User: The target is the thiamine biosynthesis protein ThiS from Actinomycetes.

Target sequence: MMIVVNGDRTVLPDETTVAGVLGVLGLPGRGIAVAVDGAVVSRRDWHSPLLDGAEVEILTAVQGG

Starting antibody Fv, numbered sequentially along each chain: VH: QVQLVQSGAEVKKPGSSVKVSCKASGGTISGYAVSWVRQAPGQGLEWMGWIIPAIDMTNYAQKFQGRVIITADESSNTAYMELNSLKSEDTAVYYCAKVNPYDYDSSGRWVRTYTYIWGQGTMVTVSS VL: DIVLTQTPLSLPVSLGDQASISCRSSQSLDPIIANMYLHWYLQKPGQSPKLLIYKASNRASGVPDRFSGSGSGTDFTLKISRVEAEDLGVYFCSQRLKSFRLTFGAGTKLELK

In silico complex, binder last:
Amino acid sequence: MMIVVNGDRTVLPDETTVAGVLGVLGLPGRGIAVAVDGAVVSRRDWHSPLLDGAEVEILTAVQGG
Amino acid sequence: QVQLVQSGAEVKKPGSSVKVSCKASGGTISGYAVSWVRQAPGQGLEWMGWIIPAIDMTNYAQKFQGRVIITADESSNTAYMELNSLKSEDTAVYYCAKVNPYDYDSSGRWVRTYTYIWGQGTMVTVSS
Amino acid sequence: DIVLTQTPLSLPVSLGDQASISCRSSQSLDPIIANMYLHWYLQKPGQSPKLLIYKASNRASGVPDRFSGSGSGTDFTLKISRVEAEDLGVYFCSQRLKSFRLTFGAGTKLELK
Repeated sequence: MMIVVNGDRTVLPDETTVAGVLGVLGLPGRGIAVAVDGAVVSRRDWHSPLLDGAEVEILTAVQGG
Repeated sequence: QVQLVQSGAEVKKPGSSVKVSCKASGGTISGYAVSWVRQAPGQGLEWMGWIIPAIDMTNYAQKFQGRVIITADESSNTAYMELNSLKSEDTAVYYCAKVNPYDYDSSGRWVRTYTYIWGQGTMVTVSS
Repeated sequence: DIVLTQTPLSLPVSLGDQASISCRSSQSLDPIIANMYLHWYLQKPGQSPKLLIYKASNRASGVPDRFSGSGSGTDFTLKISRVEAEDLGVYFCSQRLKSFRLTFGAGTKLELK
């Protein structure tokens, strides 16, 4: 399937999850938030499969302050 | 269907602050980026920043950094934009806009649009 | 930041004319990604912007087929095959960038000669 990750086109296996995308990119789960199709996905839902054409936005947490 | 309704027009003096509200109905703003965009009379659209209420994350345009504060109250499904140290050049219509990732196309299919739902706008006039 | 440059800024027309409006991005993005986030809006006096074309070339619901969008990468065009009175107003291109940031062209005022 083709998805968009932070504005970049990415080809991944079908049924790849949010957690799978983070794993492919070598990103830790801490200190980030993930939005899919403009909506934040809670960490407990990171194991749900992405759909073809999904927009994934990986956001760094803003420090308080 | 989500609708965004903004607070009424305001007249402010230079040096003061304004806080505009944007209340959503027909759906939650909690997990979505809610942007604020302004338009001075006869001018183009200018993005100011956004908030994602569920994670209390903000992102501001460089021009407004230090003067704008974007907040949200999830219990009232409302976003707010506060602009401080007002000047006459801040006279504008201020819009909120929520990410709308899907809509119907001309054939009636439910498709990704990656667009926004807009509030009606709030006129803020800054004058002596 | 990406700058969108619209030309012309003012476009005087007679009813029935063809009209063509250009939007140029200051940065080259992947053409597929650039098109996914490039939209056109029409704003009539006293109203909020209304979506006209999404993803560079797709008409929004209820938009007449005299409107068409084209282009890719850095250069995008909105065309109106036969201008009607209801088409008068200001046209904006917009592009959503990474991290949900937005940028807009300065607008093109479509007005009667």

Advisor: All the structures and binding outcomes here come from computational prediction rather than measurement.

User: In the first trial, does changing heavy-chain Tyr102 to Val compromise recognition of the target?

Advisor: Yes, predicted recognition suffers. This CDR-H3 tyrosine rests against the target's Asp37 and hydrogen-bonds to it. Valine is shorter and has no hydroxyl, which may explain why the variant cannot be placed reliably. The starting design remains the baseline.

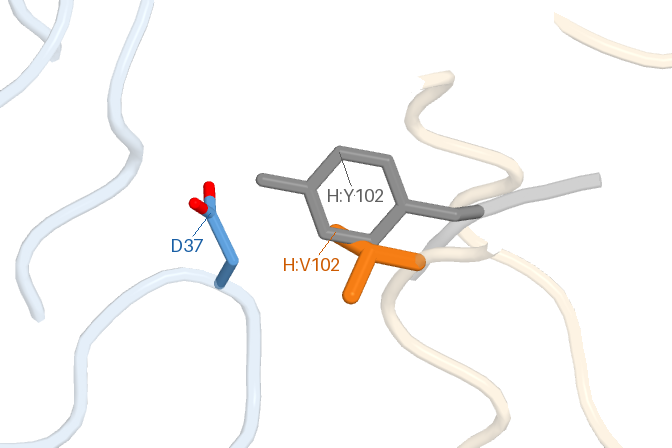
Heavy-chain Tyr102 to Val beside the target's Asp37, with the old side chain gray, the new one orange and target residues blue. Each close-up shows one of several predicted models, with close polar atoms joined by dashes; the description keeps to bonds found in a majority of the models.

User: Would heavy-chain Arg112 to Tyr help or hurt the interaction?

Advisor: Hurt, according to the prediction. From CDR-H3, the arginine forms a salt bridge with the target's Asp37 and hydrogen-bonds to the backbone of Asp52 and Gly53. With tyrosine the binding mode becomes uncertain, plausibly because this acidic loop region favors a flexible, positive side chain.

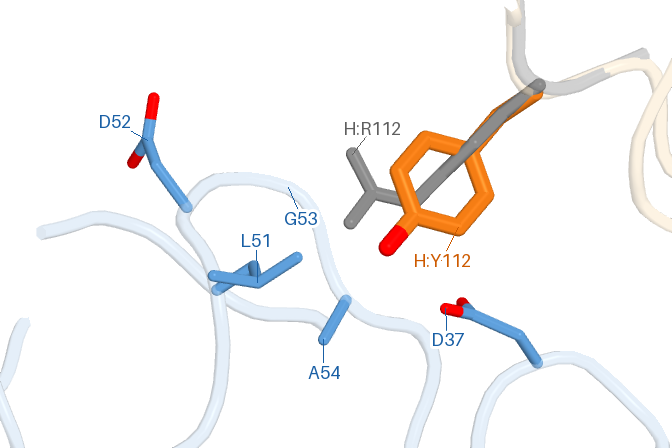
Heavy-chain Arg112 to Tyr, laid onto the earlier pose, near the target's Asp37, Asp52 and Gly53.

User: I'm tempted to drop light-chain Arg96 to Tyr from the panel. Would I miss a better binder?

Advisor: No, predicted binding declines. This CDR-L3 arginine makes a salt bridge with the target's Glu55. A neutral tyrosine cannot replace that pairing, and no dependable pose emerges.

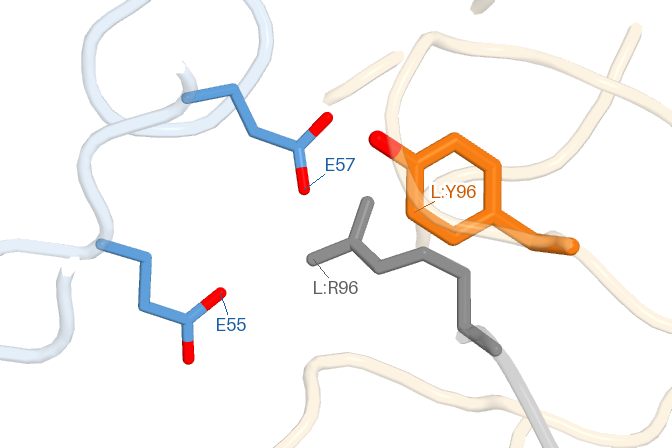
Light-chain Arg96 to Tyr near the target's Glu55 and Glu57.

User: Can you tell me how binding shifts, if at all, with heavy-chain Asn59 to Arg?

Advisor: It shifts upward in the prediction. The CDR-H2 asparagine has no lasting contact with the target, whereas arginine hydrogen-bonds to the backbone of the target's Thr60, probably thanks to its longer reach. Heavy-chain Arg112 also settles against the target's Asp37. This variant becomes the baseline.

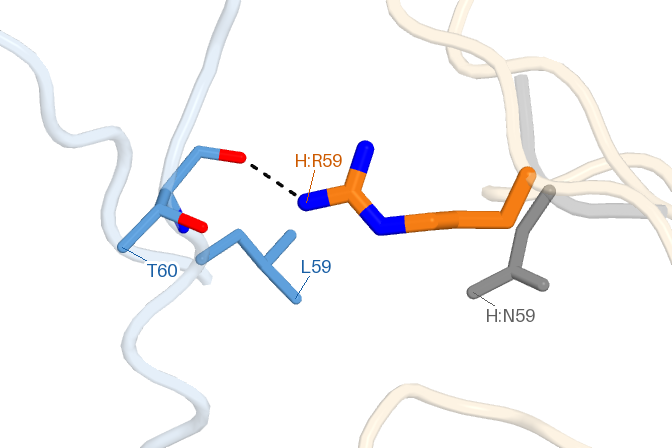
Heavy-chain Asn59 to Arg beside the target's Leu59 and Thr60.

User: Does pairing heavy-chain Tyr102 to Ile with light-chain Tyr37 to Asn compromise recognition?

Advisor: Yes, predicted recognition falls sharply. Each tyrosine lies against an acidic target residue and hydrogen-bonds to it, heavy-chain Tyr102 with Asp37 and light-chain Tyr37, in CDR-L1, with Glu55. Isoleucine cannot donate a side-chain hydrogen bond, and asparagine may be too short. The variant has no trustworthy pose, and the loss cannot be divided between the changes.

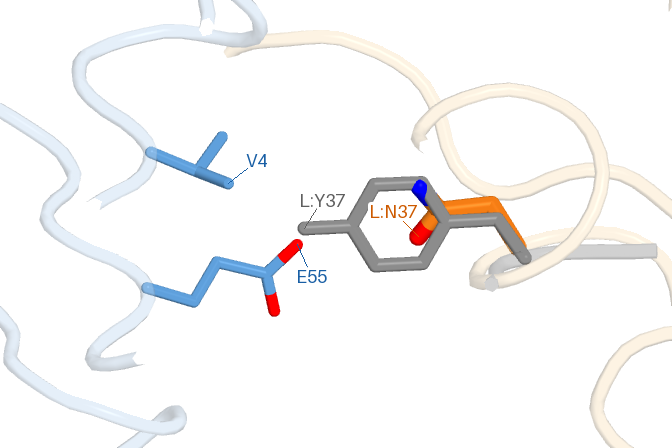
Light-chain Tyr37 to Asn near the target's Val4 and Glu55.

User: Would light-chain Arg96 to Asn help or hurt?

Advisor: It is predicted to hurt. The salt bridge to the target's Glu55 disappears, and asparagine finds no steady partner. Contacts appear elsewhere, including light-chain Lys98 against the target's Gly7, but do not compensate. Both neutral replacements fare worse than arginine, suggesting that its charge matters.

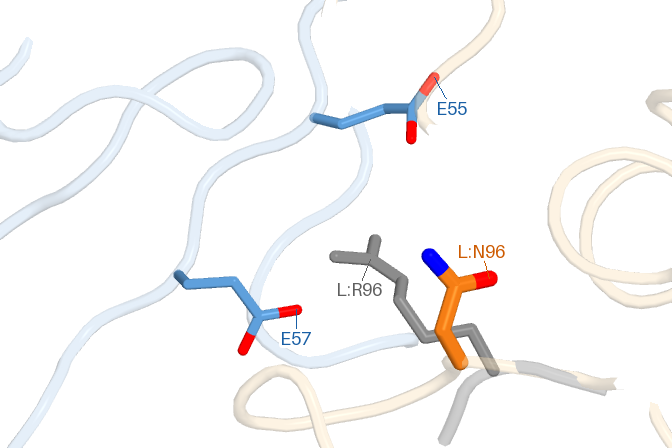
Light-chain Arg96 to Asn near the target's Glu55 and Glu57.

User: Suppose I drop the combination of light-chain Ile32 to Val and Ser99 to Gly. Would I miss a better binder?

Advisor: No, it is predicted to bind about the same, so the baseline stands. In CDR-L1, valine touches the target's Arg9 as isoleucine does. In CDR-L3, the hydrogen bond to the target's Glu57 comes from the binder's backbone, so glycine keeps it. That probably explains why the smaller residues are tolerated.

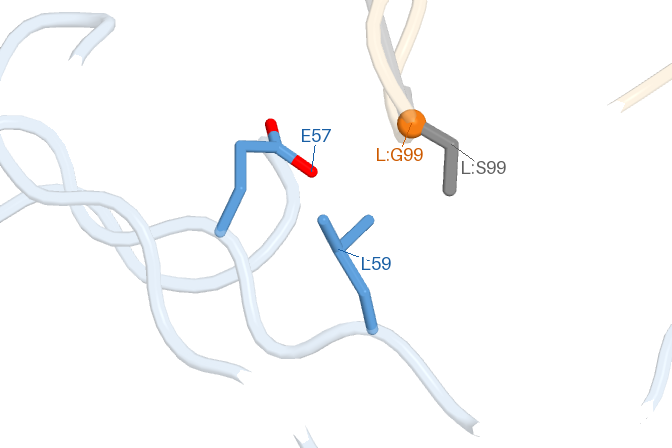
Light-chain Ser99 to Gly beside the target's Glu57 and Leu59.

User: How does binding shift, if at all, with heavy-chain Asp56 to Gly?

Advisor: Predicted binding shifts steeply downward, and the pose becomes uncertain. This CDR-H2 aspartate has no persistent contact with the target, so the contacts do not explain the loss. Glycine might loosen the loop that presents heavy-chain Ile55 and Met57, but that is conjecture.

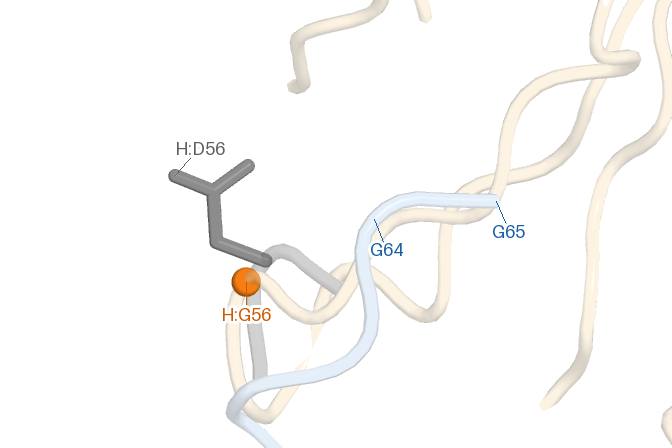
Heavy-chain Asp56 to Gly, with the target's Gly64 and Gly65.

User: Does heavy-chain Ile55 to Phe compromise recognition?

Advisor: Yes, severely, in the prediction. The CDR-H2 isoleucine makes a hydrophobic contact with the target's Val40, while the phenylalanine variant has no convincing placement. Both residues are nonpolar, so the likely problem is fitting a large, flat ring where a compact branched side chain sits.

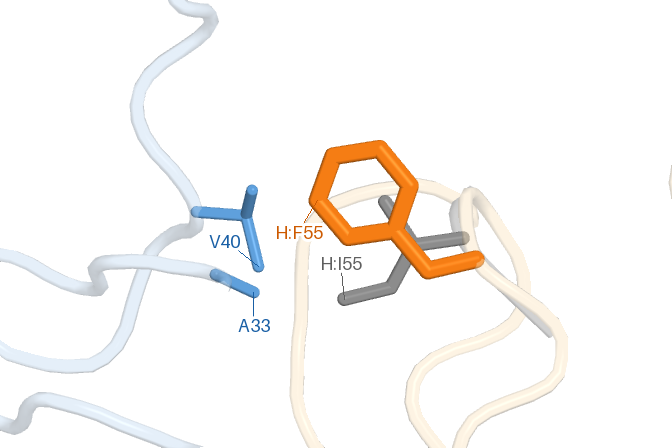
Heavy-chain Ile55 to Phe near the target's Ala33 and Val40.

User: Would light-chain Ile33 to Phe help or hurt?

Advisor: Hurt, as modelled. This CDR-L1 isoleucine nestles against the target's strand residues Val4 and Arg9. Phenylalanine only grazes Val4 and loses Arg9, suggesting that the ring fits this surface poorly. Heavy-chain Tyr114 gains a hydrogen bond to the target's Asp37, without making up the difference.

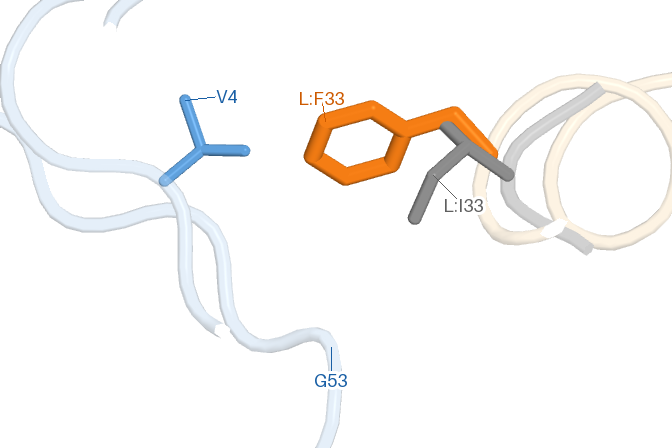
Light-chain Ile33 to Phe near the target's Val4 and Gly53, with the old binder laid onto the new pose.

User: If I leave out heavy-chain Met57 to Lys, do I miss a better binder?

Advisor: No, binding is expected to decline. The CDR-H2 methionine lies against the target's Leu59 and Ala61. Lysine keeps Leu59 and reaches the target's tail, touching Gly65 and hydrogen-bonding to the backbone of Gly64. However, the pose shifts. Despite other new contacts, heavy-chain Ile52 leaves the target's Val40, and heavy-chain Arg59 loses its bond to the target's Thr60. A nonpolar residue seems to hold the original arrangement better.

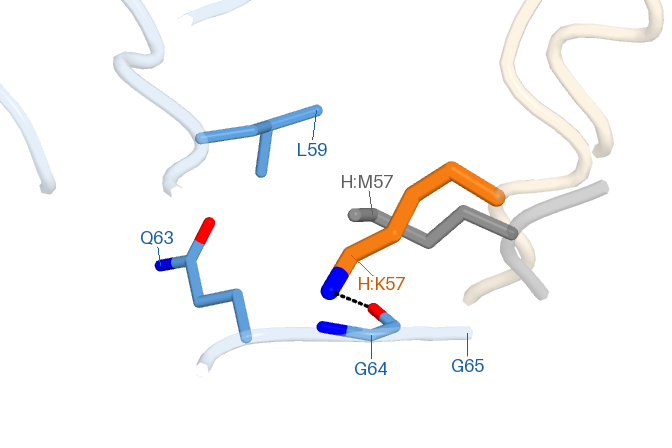
Heavy-chain Met57 to Lys near the target's Leu59, Gly64 and Gly65, with the old binder laid onto the new pose.

User: Could you tell me how binding shifts with heavy-chain Arg112 to Gln plus light-chain Ser99 to Asn?

Advisor: It shifts downward in the prediction, with no reliable pose. In the baseline, heavy-chain Arg112 engages the target's Asp37 and the backbone of Asp52, while the backbone of light-chain Ser99 bonds to the target's Glu57. Glutamine cannot form the salt bridge, which would fit the earlier tyrosine result, but the asparagine may also contribute.

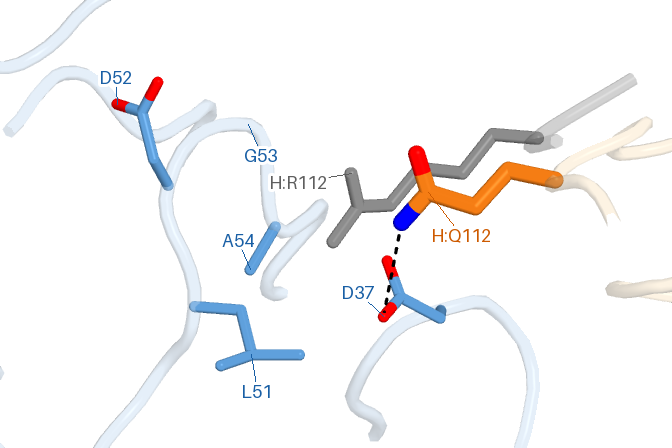
Heavy-chain Arg112 to Gln near the target's Asp37, Asp52 and Gly53.

User: Does light-chain Phe100 to Leu compromise recognition?

Advisor: Yes, predicted recognition weakens. The CDR-L3 ring covers the target's Ala35, Gly38 and Glu57, and with leucine the pose is in doubt. Alanine and glycine leave room for a broad ring to lie close, and leucine probably covers that patch less well.

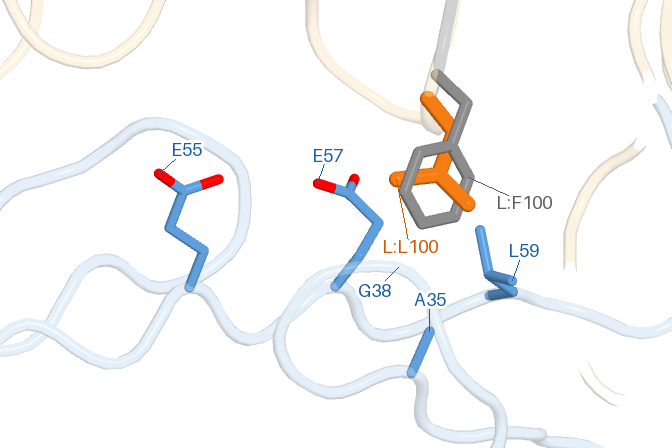
Light-chain Phe100 to Leu near the target's Ala35, Gly38 and Glu57.

User: Would heavy-chain Val99 to Leu help or hurt?

Advisor: It is predicted to help. The CDR-H3 valine only brushes the target's Gly38, whereas leucine sits firmly against it, apparently closing a gap with its extra carbon. Heavy-chain Tyr32 loses its contact with that glycine, but heavy-chain Tyr114 now touches and hydrogen-bonds to the target's Asp37. Leucine joins heavy-chain Arg59 in the baseline.

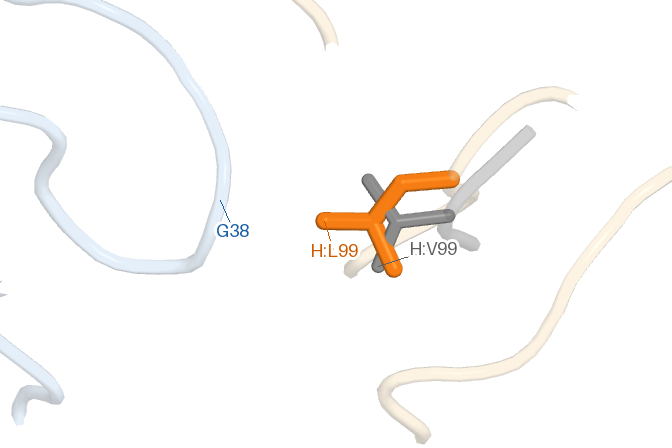
Heavy-chain Val99 to Leu beside the target's Gly38.

User: I'm tempted to drop the pairing of heavy-chain Gly31 to Ile and light-chain Ile33 to Val. Would I miss a better binder?

Advisor: Yes, keep it; predicted binding improves. In CDR-H1, isoleucine preserves glycine's backbone hydrogen bond with the target's Val40 and adds a nonpolar contact with Ala39. The light-chain valine keeps the target's Val4 and Gly7 but gives up Asp8 and Arg9. Heavy-chain Arg112 also loses its bond to the backbone of the target's Asp52. The added packing could explain the gain, but neither change is tried alone. Both enter the baseline.

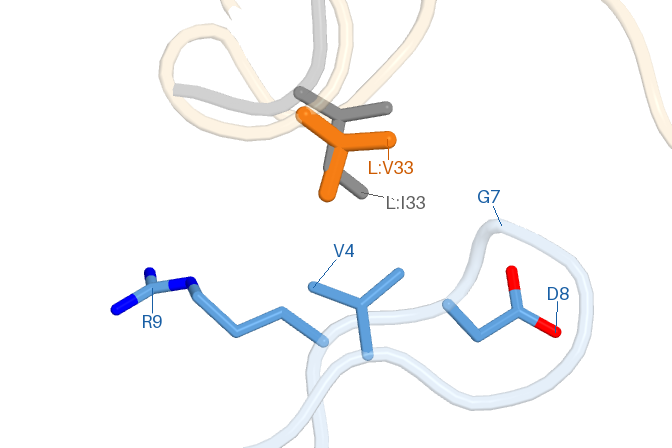
Light-chain Ile33 to Val near the target's Val4, Gly7, Asp8 and Arg9.

User: How does binding shift, if at all, with heavy-chain Tyr114 to Arg plus light-chain Tyr37 to Lys?

Advisor: Predicted binding stays about level. Both tyrosines touch the target's Glu55, and the heavy-chain one, in CDR-H3, also hydrogen-bonds to the target's Asp37. Arginine makes salt bridges with both acids and bonds to the backbone of the target's Gly53, while lysine pairs with Glu55. Meanwhile, heavy-chain Tyr102 loses its hold on Asp37. That loss, and the cost of stripping water from charged groups, may cancel the gains. The baseline stays.

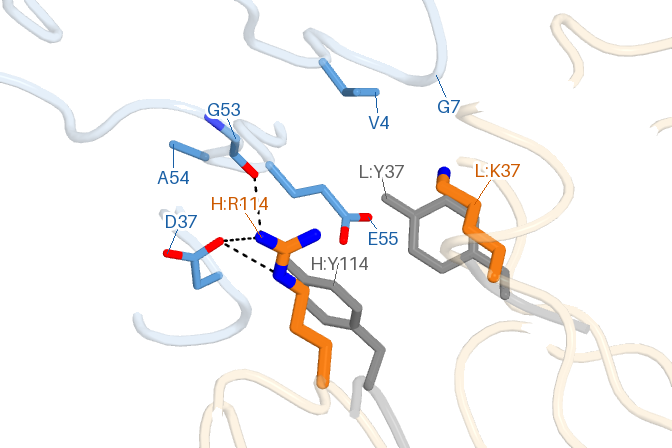
Heavy-chain Tyr114 to Arg and light-chain Tyr37 to Lys near the target's Asp37, Gly53 and Glu55.

User: Which design is best overall, and what does this target want from a binder?

Advisor: The best carries heavy-chain Gly31 to Ile, Asn59 to Arg and Val99 to Leu, with light-chain Ile33 to Val. It is predicted to bind far better than the start, with moderate confidence in the interface.

Final sequence: VH: QVQLVQSGAEVKKPGSSVKVSCKASGGTISIYAVSWVRQAPGQGLEWMGWIIPAIDMTRYAQKFQGRVIITADESSNTAYMELNSLKSEDTAVYYCAKLNPYDYDSSGRWVRTYTYIWGQGTMVTVSS VL: DIVLTQTPLSLPVSLGDQASISCRSSQSLDPIVANMYLHWYLQKPGQSPKLLIYKASNRASGVPDRFSGSGSGTDFTLKISRVEAEDLGVYFCSQRLKSFRLTFGAGTKLELK

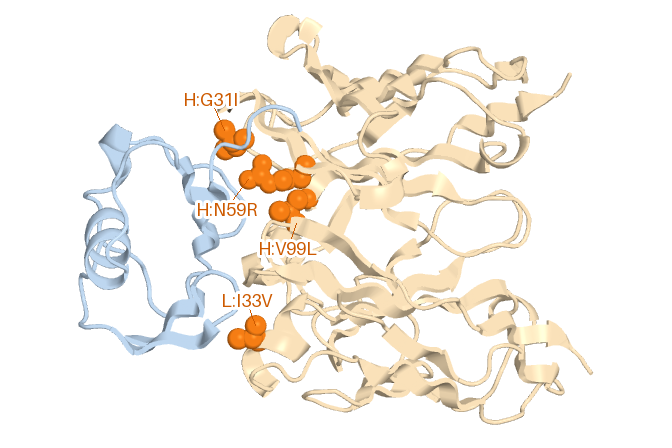
The final complex, with the target pale blue, the binder pale orange and side chains that differ from the start as orange spheres.

The predictions favor positive charges and hydrogen-bond donors at the target's acids: heavy-chain Arg112 and Tyr102 at Asp37, and light-chain Arg96 at Glu55. Heavy-chain Tyr114 and light-chain Tyr37 support this patch, though making both positive brings no net gain. Long-reaching heavy-chain Arg59 adds a bond to the target's Thr60 backbone.

Around these, the predictions favor nonpolar side chains of matching size. The target's Gly38 takes heavy-chain Leu99 and the ring of light-chain Phe100, its Ala39 and Val40 take heavy-chain Ile31 and Ile55, its Leu59 takes heavy-chain Met57, and its Val4 takes a compact residue at light-chain position 33.

They weigh against neutralizing heavy-chain Arg112 or light-chain Arg96, swapping heavy-chain Tyr102 or light-chain Phe100 for an aliphatic residue, and placing phenylalanine at heavy-chain 55 or light-chain 33. They also disfavor lysine at heavy-chain 57 and glycine at heavy-chain 56, even though the aspartate there has no steady contact with the target.